Researcher: The target is a DUF2958 domain-containing protein from Prevotella, possibly just one domain of it. The starting design is a 77-residue minibinder.

Target: MSKELAESLEKYPLYSQDGKKADAVVVAKYFFPLTALTWYVTEGRREDDDYLFFGLVVGTDTSAEMGYFSLSQLSELNVCGLKVERDMYFKPKKLGEICNKSVREYVNHYFKED

Starting binder: GEPELGRRALELILRLLAVGGPEERRLASRLMQDAHHYFMESAYPGDPEEAERQRRENFERLLASIDAAEAALRARQ

Computed backbone of the complex, before any changes:
């Protein structure tokens, strides 16, 4: 867990972006290389030697879902030596600005209808 | 086309990780990042012309990462 991300999450504790919809700030992104699996972190809380995140999770199917996931859960994924990577080029931005197709579809479906 | 590009990126990543030196790990990470951006982040919201520029920029980054990986692996005689 980087000091930089820990400090960013102090500004975005769990539940702090409830109701912001597409305006919720994504502070970090993780992905599993060469797959569609992507985790967009909007909020988090330190829990002992771990972190509990909340955000939008893009799965291996064509959908994305809001959910909780921990830093340790991400760290345990290992398939043939490939592990979850943090996107080091990702700069914080609003969920509605994310260029991932599944995220775009999620935002359009759940946040633009009424 | 693009399935072949993805397969090449995967092959290079696995070869770099098999070598496992600090430079090879750095290049593998860069290639993973650039492949992710190209294949997974092409749905730019808003202006179609800006979307095209972003896709082209991501494509060029990916090609440069592939070239760097290939060069590093060739140098490993």
């Amino acid at each position: 867990m980087s000091k930089e991300l820990a400090e960013s999450l102090e500004k975005y504790p769990l539940y702090s972006q409830d109701g912001k919809k597409a305006d919720a700030v994504v502070v970090a992104k993780y992905f599993f290389p060469l797959t569609a699996l992507t985790w967009y972190v909007t909020e988090g809380r330190r829990e002992d030697d771990d972190y509990l995140f909340f955000g939008l999770v893009v799965g291996t199917d064509t959908s994305a879902e809001m959910g909780y996931f921990s830093l340790s859960q991400l760290s345990e994924l290992n398939v043939c030596g490939l592990k979850v990577e943090r996107d080091m080029y990702f700069k914080p931005k609003k969920l509605g600005e994310i260029c991932n197709k599944s995220v775009r579809e999620y935002v359009n479906h759940y946040f633009k209808e009424d | 086309g693009e399935p072949e590009l993805g397969r090449r990126a995967l092959e290079l990543i696995l070869r770099l990780l098999a070598v496992g030196g600090p430079e090879e790990r750095r290049l593998a990470s860069r290639l993973m990042q650039d492949a992710h951006h190209y294949f997974m982040e092409s749905a730019y919201p808003g202006d179609p012309e800006e979307a095209e520029r972003q896709r082209r920029e991501n494509f060029e980054r990916l090609l440069a990462s592939i070239d760097a990986a290939e060069a590093a692996l060739r140098a490993r005689q």

What is the site like?

Modeller: The target offers a hydrophobic patch around P33, L34 and L82, strand residues K29 and F31, a stretch from E85 to Y89, and another around C99 and K101. The binder meets them mainly with its first two helices and the loop that follows. Every structure and outcome here comes from computation, with nothing measured experimentally.

Researcher: In the binder's second helix, Q33 lies against target F31, D87 and Y89 and hydrogen-bonds to the backbone of R86 and M88. What does Q33M do?

Modeller: It is computed to be strongly unfavorable, and no reliable binding arrangement emerges. Methionine has similar reach but lacks the amide, so losing the hydrogen bonds to the target backbone is the likely cause.

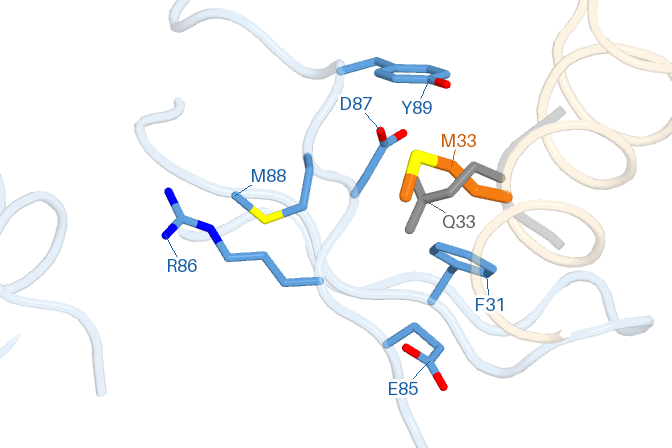
Q33M beside target F31 and E85 to Y89, with the old side chain gray, the new one orange and target residues blue. Throughout, dashed lines are the polar contacts of just the one model drawn; the discussion ignores those that don't recur across predictions.

Researcher: Binder S42, in the loop, only grazes target C99. How does S42D fare?

Modeller: It ranks better and becomes the running best. The aspartate rests against target K101 and hydrogen-bonds to its backbone, probably anchoring the loop. Elsewhere, binder S29 gains a hydrogen bond to target E85.

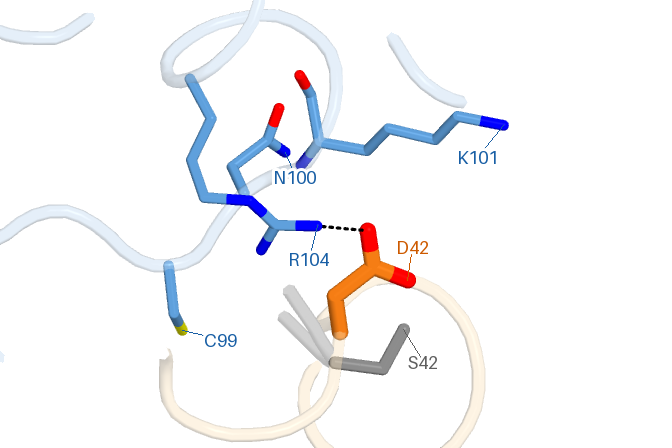
S42D with target C99, N100, K101 and R104.

Researcher: H37, in the second helix, hydrogen-bonds to target D87 and sits against D87 and Y89. What about H37K?

Modeller: This variant is expected to be a much weaker binder. Lysine keeps only the Y89 contact, and the bond from binder S29 to target E85 also goes. A positive charge might seem suited to D87, but the compact histidine ring apparently places a hydrogen bond where the flexible lysine does not.

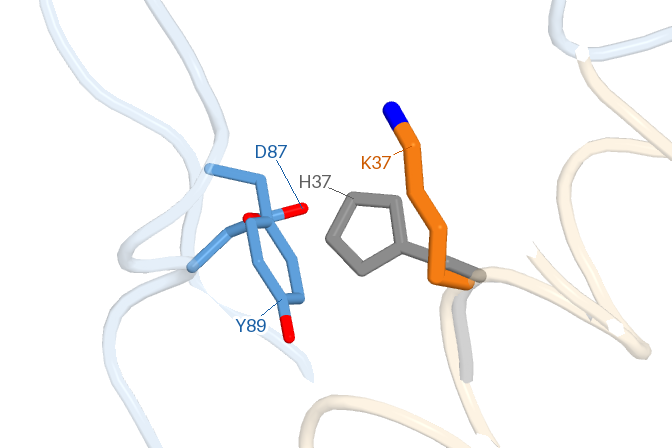
H37K with target D87 and Y89.

Researcher: Back at Q33, which now touches target M88 as well as F31, D87 and Y89, what happens with Q33N?

Modeller: The predicted effect is strongly positive, and the running best now carries S42D+Q33N. Asparagine keeps contact with target F31 and M88 and the hydrogen bond to the M88 backbone, though not the one to R86. Binder D34 and R61 now reach target Y89, D34 with a hydrogen bond. The shorter amide may let the helix settle closer.

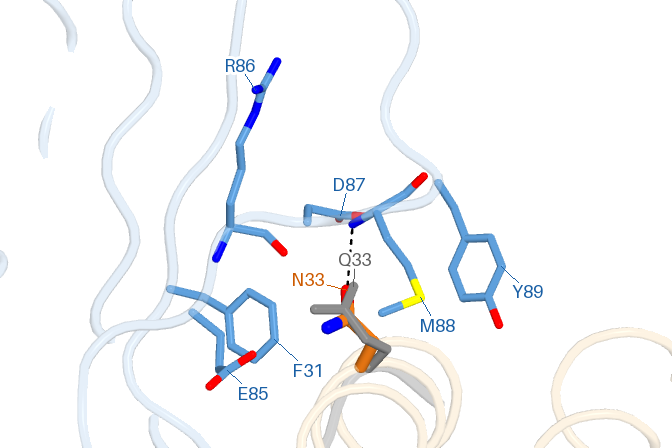
Q33N with target F31 and E85 to Y89.

Researcher: L10, in the first helix, rests on target L34. And L10F?

Modeller: It ranks far worse than the running best. Phenylalanine still meets target L34, so the contacts don't explain the drop. Perhaps the larger, rigid ring fits poorly between the binder's helices.

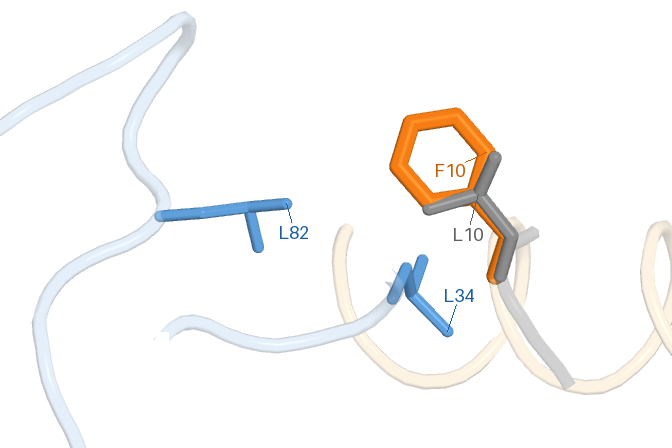
L10F with target L34 and L82.

Researcher: Loop residue Y44 now just brushes target C99. Does Y44F change anything?

Modeller: The mutation is predicted to be harmless, with no clear gain, so tyrosine stays. Phenylalanine lies against target C99, and the result suggests the hydroxyl contributes little.

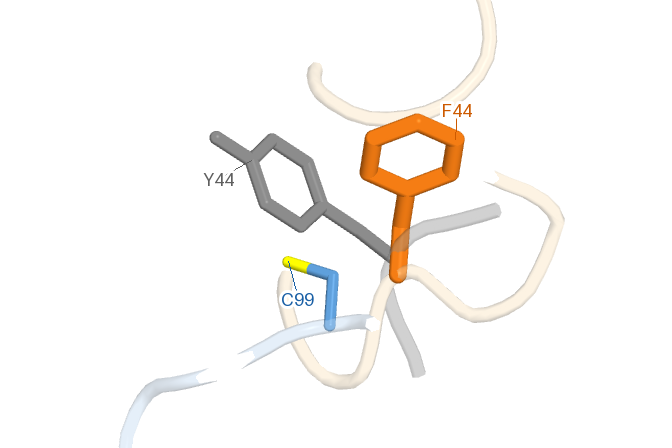
Y44F with target C99.

Researcher: L17, in the first helix, makes glancing contact with target G81 and L82. What comes of L17F?

Modeller: The predicted effect is strongly negative. The ring makes the same slight contacts, so the extra bulk adds no useful packing. It may disturb the binder's own fold, though the contacts can't establish that.

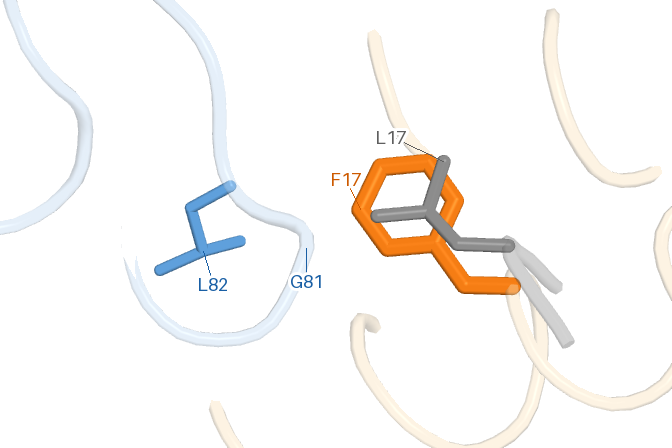
L17F with target G81 and L82.

Researcher: A35, in the second helix, hardly reaches target L34. How about A35D?

Modeller: That is computed to be highly unfavorable. The contact stays marginal, but a charge now sits near a hydrophobic side chain. Shielding a carboxylate from water is costly, and aspartate supports helices less well than alanine; either could contribute.

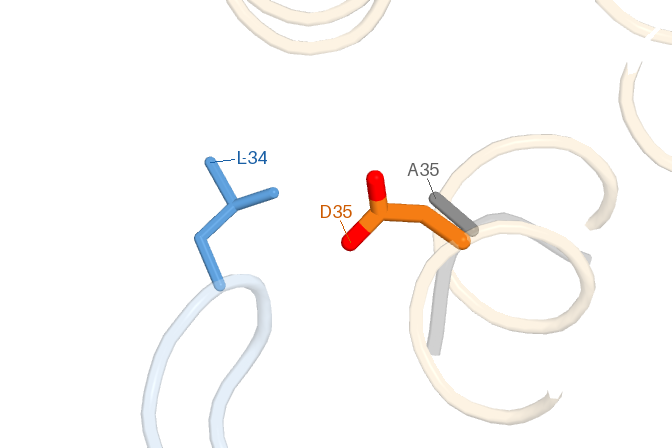
A35D with target L34.

Researcher: H36, next along, hydrogen-bonds to target K29 and lies against K29 and F31. What does H36M give?

Modeller: A much weaker binder is expected, and the prediction finds no dependable placement for it. Histidine offers both a flat ring for F31 and a nitrogen that can accept a hydrogen bond from K29. Methionine probably replaces neither well.

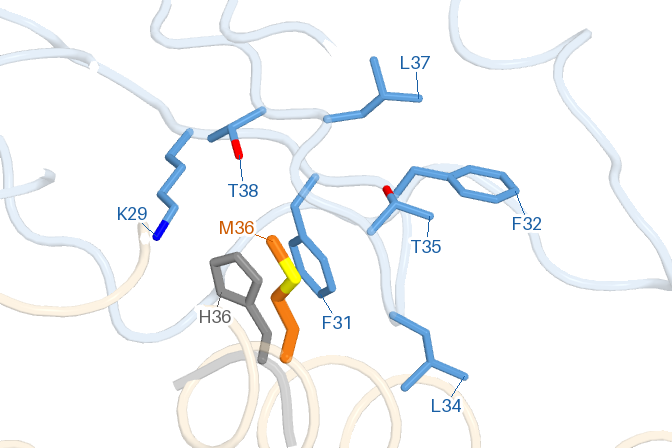
H36M with target K29, F31 and neighbors including L34 and T38.

Researcher: R61, in the third helix, leans on target Y89. And R61M?

Modeller: It ranks about level with the running best, which keeps arginine. Methionine leans on Y89 too, suggesting that this contact depends on a long side chain more than on charge.

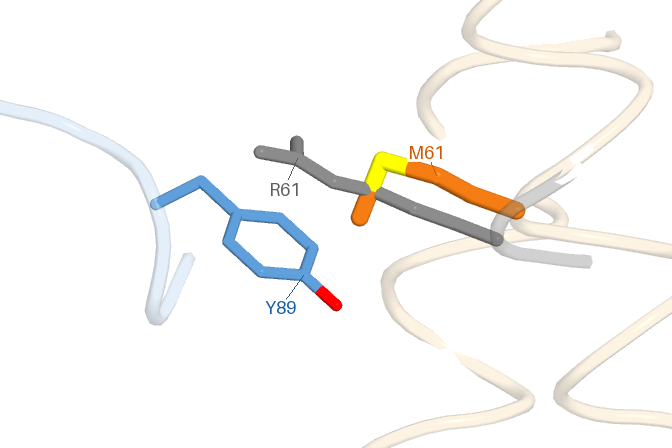
R61M with target Y89.

Researcher: Binder D34, in the second helix, touches that same tyrosine and hydrogen-bonds to it. What is the result of D34L?

Modeller: It is predicted to be very harmful, leaving the complex without a trustworthy arrangement. Leucine is similar in shape but cannot form that hydrogen bond, which points to a need for polarity here.

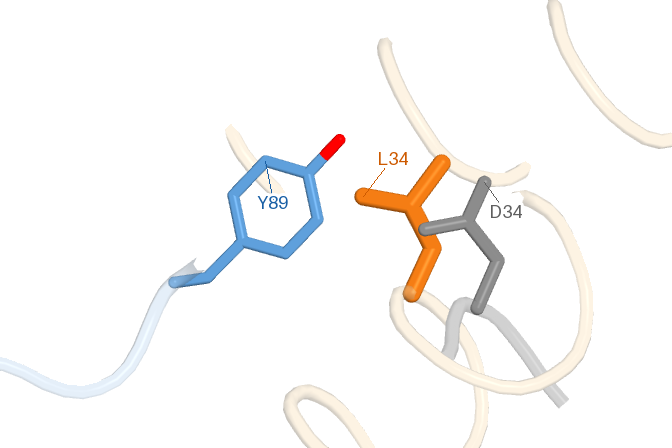
D34L with target Y89.

Researcher: R30, also in the second helix, only skims target M88. What about R30P?

Modeller: This variant ranks far worse. Proline does pack against target M88, but binder M40 loses its contact with target L34. Lacking a backbone NH, proline probably distorts the helix that carries much of the interface.

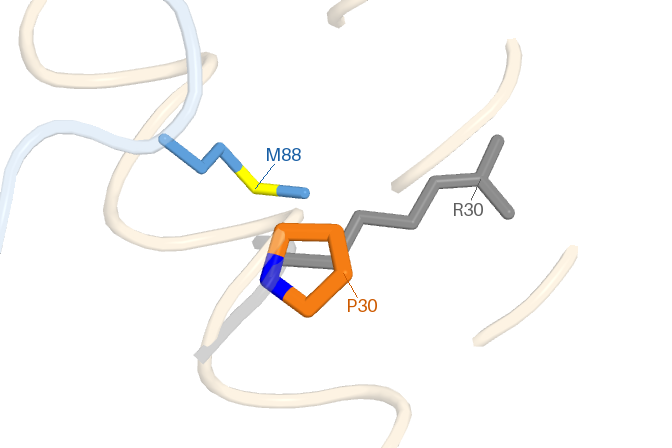
R30P with target M88.

Researcher: Loop residue E41 forms a salt bridge with target K29. How does E41Q compare?

Modeller: The predicted effect is neutral, and glutamate is retained. Glutamine makes no lasting contact with the target, so this particular salt bridge seems to be worth little, perhaps because water competes for it.

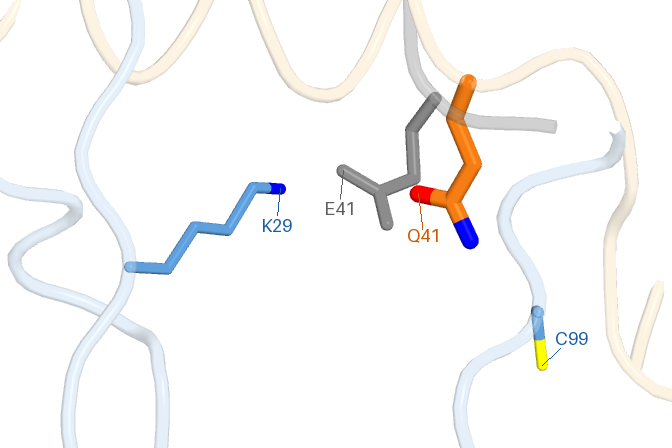
E41Q with target K29 and C99.

Researcher: A43, in the same loop, now scarcely contacts target C99. What does A43E do?

Modeller: It is computed to be favorable and joins S42D+Q33N in the running best. The glutamate takes over the salt bridge to target K29 from binder E41, and also touches and hydrogen-bonds to target N100. Binder N33 gains a hydrogen bond to the target's R86 backbone, and binder D42 makes a backbone-to-backbone bond with target K101. Linking K29 and N100 through one side chain plausibly steadies the loop.

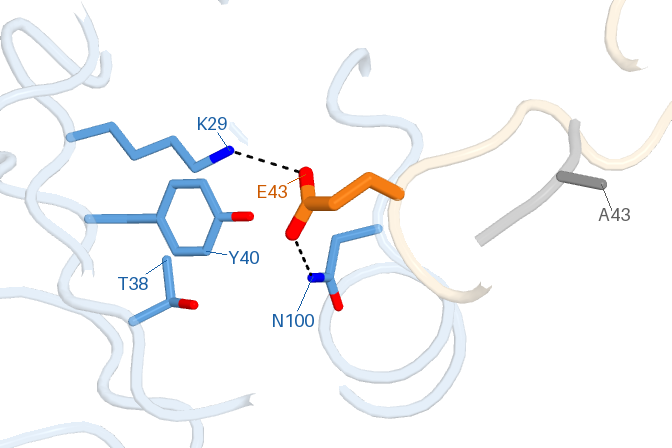
A43E with target K29, T38, Y40 and N100, the old binder overlaid on the new pose.

Researcher: Binder N33 now sits against target F31 and M88 and hydrogen-bonds to the backbone of R86 and M88. How does N33V turn out?

Modeller: It ranks far worse, so asparagine stays. Valine touches target F31, M88 and Y89 but makes neither hydrogen bond. Binder D34 also stops packing against target Y89, and binder M40 against target L34. As with methionine, hydrophobic contact seems unable to replace the amide.

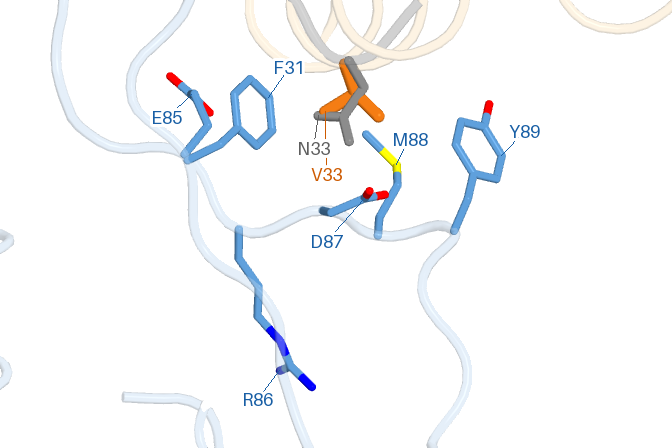
N33V with target F31 and E85 to Y89.

Researcher: With binder E43 spanning target K29 and N100, what follows from E43D?

Modeller: The variant is expected to be a weaker binder, so glutamate stays. Aspartate merely brushes target C99. Binder D42 instead picks up target K29, Y40 and N100, but gives up its packing and backbone-to-backbone bond with K101. The shorter side chain apparently cannot span the gap, and the rearranged loop does not fully compensate.

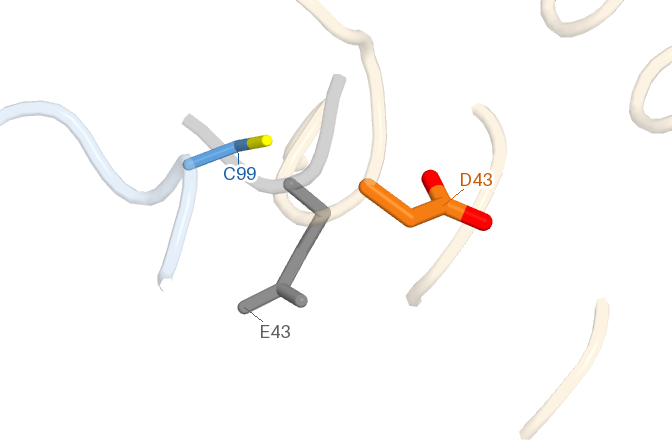
E43D with target C99, the old binder overlaid on the new pose.

Researcher: Which design is best overall?

Modeller: The one carrying Q33N+S42D+A43E. It ranks far better than the start, and its interface is predicted with confidence.

Final binder: GEPELGRRALELILRLLAVGGPEERRLASRLMNDAHHYFMEDEYPGDPEEAERQRRENFERLLASIDAAEAALRARQ

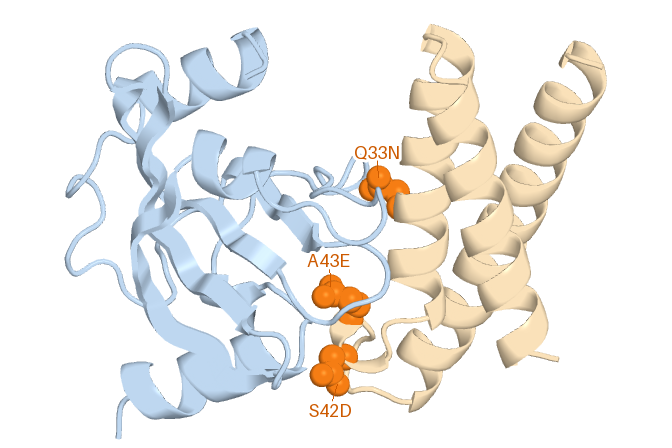
The whole final complex, with the target pale blue, the binder pale orange and the side chains that differ from the start as orange spheres.

Researcher: What does this target want from a binder?

Modeller: The predictions favor precisely placed polar groups along the binder's second helix: a short amide at 33 for the backbone of target R86 and M88, aspartate at 34 for Y89, and histidines at 36 and 37 for K29, F31 and D87. In the loop, they favor aspartate at 42 beside target K101, and glutamate at 43, long enough to reach both K29 and N100. Leucines at binder 10 and 14 cover target L34 and L82, while binder positions 41, 44 and 61 tolerate the changes tried.

They argue against hydrophobic replacements at binder 33, 34 and 36, lysine at 37, phenylalanine at 10 or 17, aspartate at 35 or 43, and proline within the second helix at 30.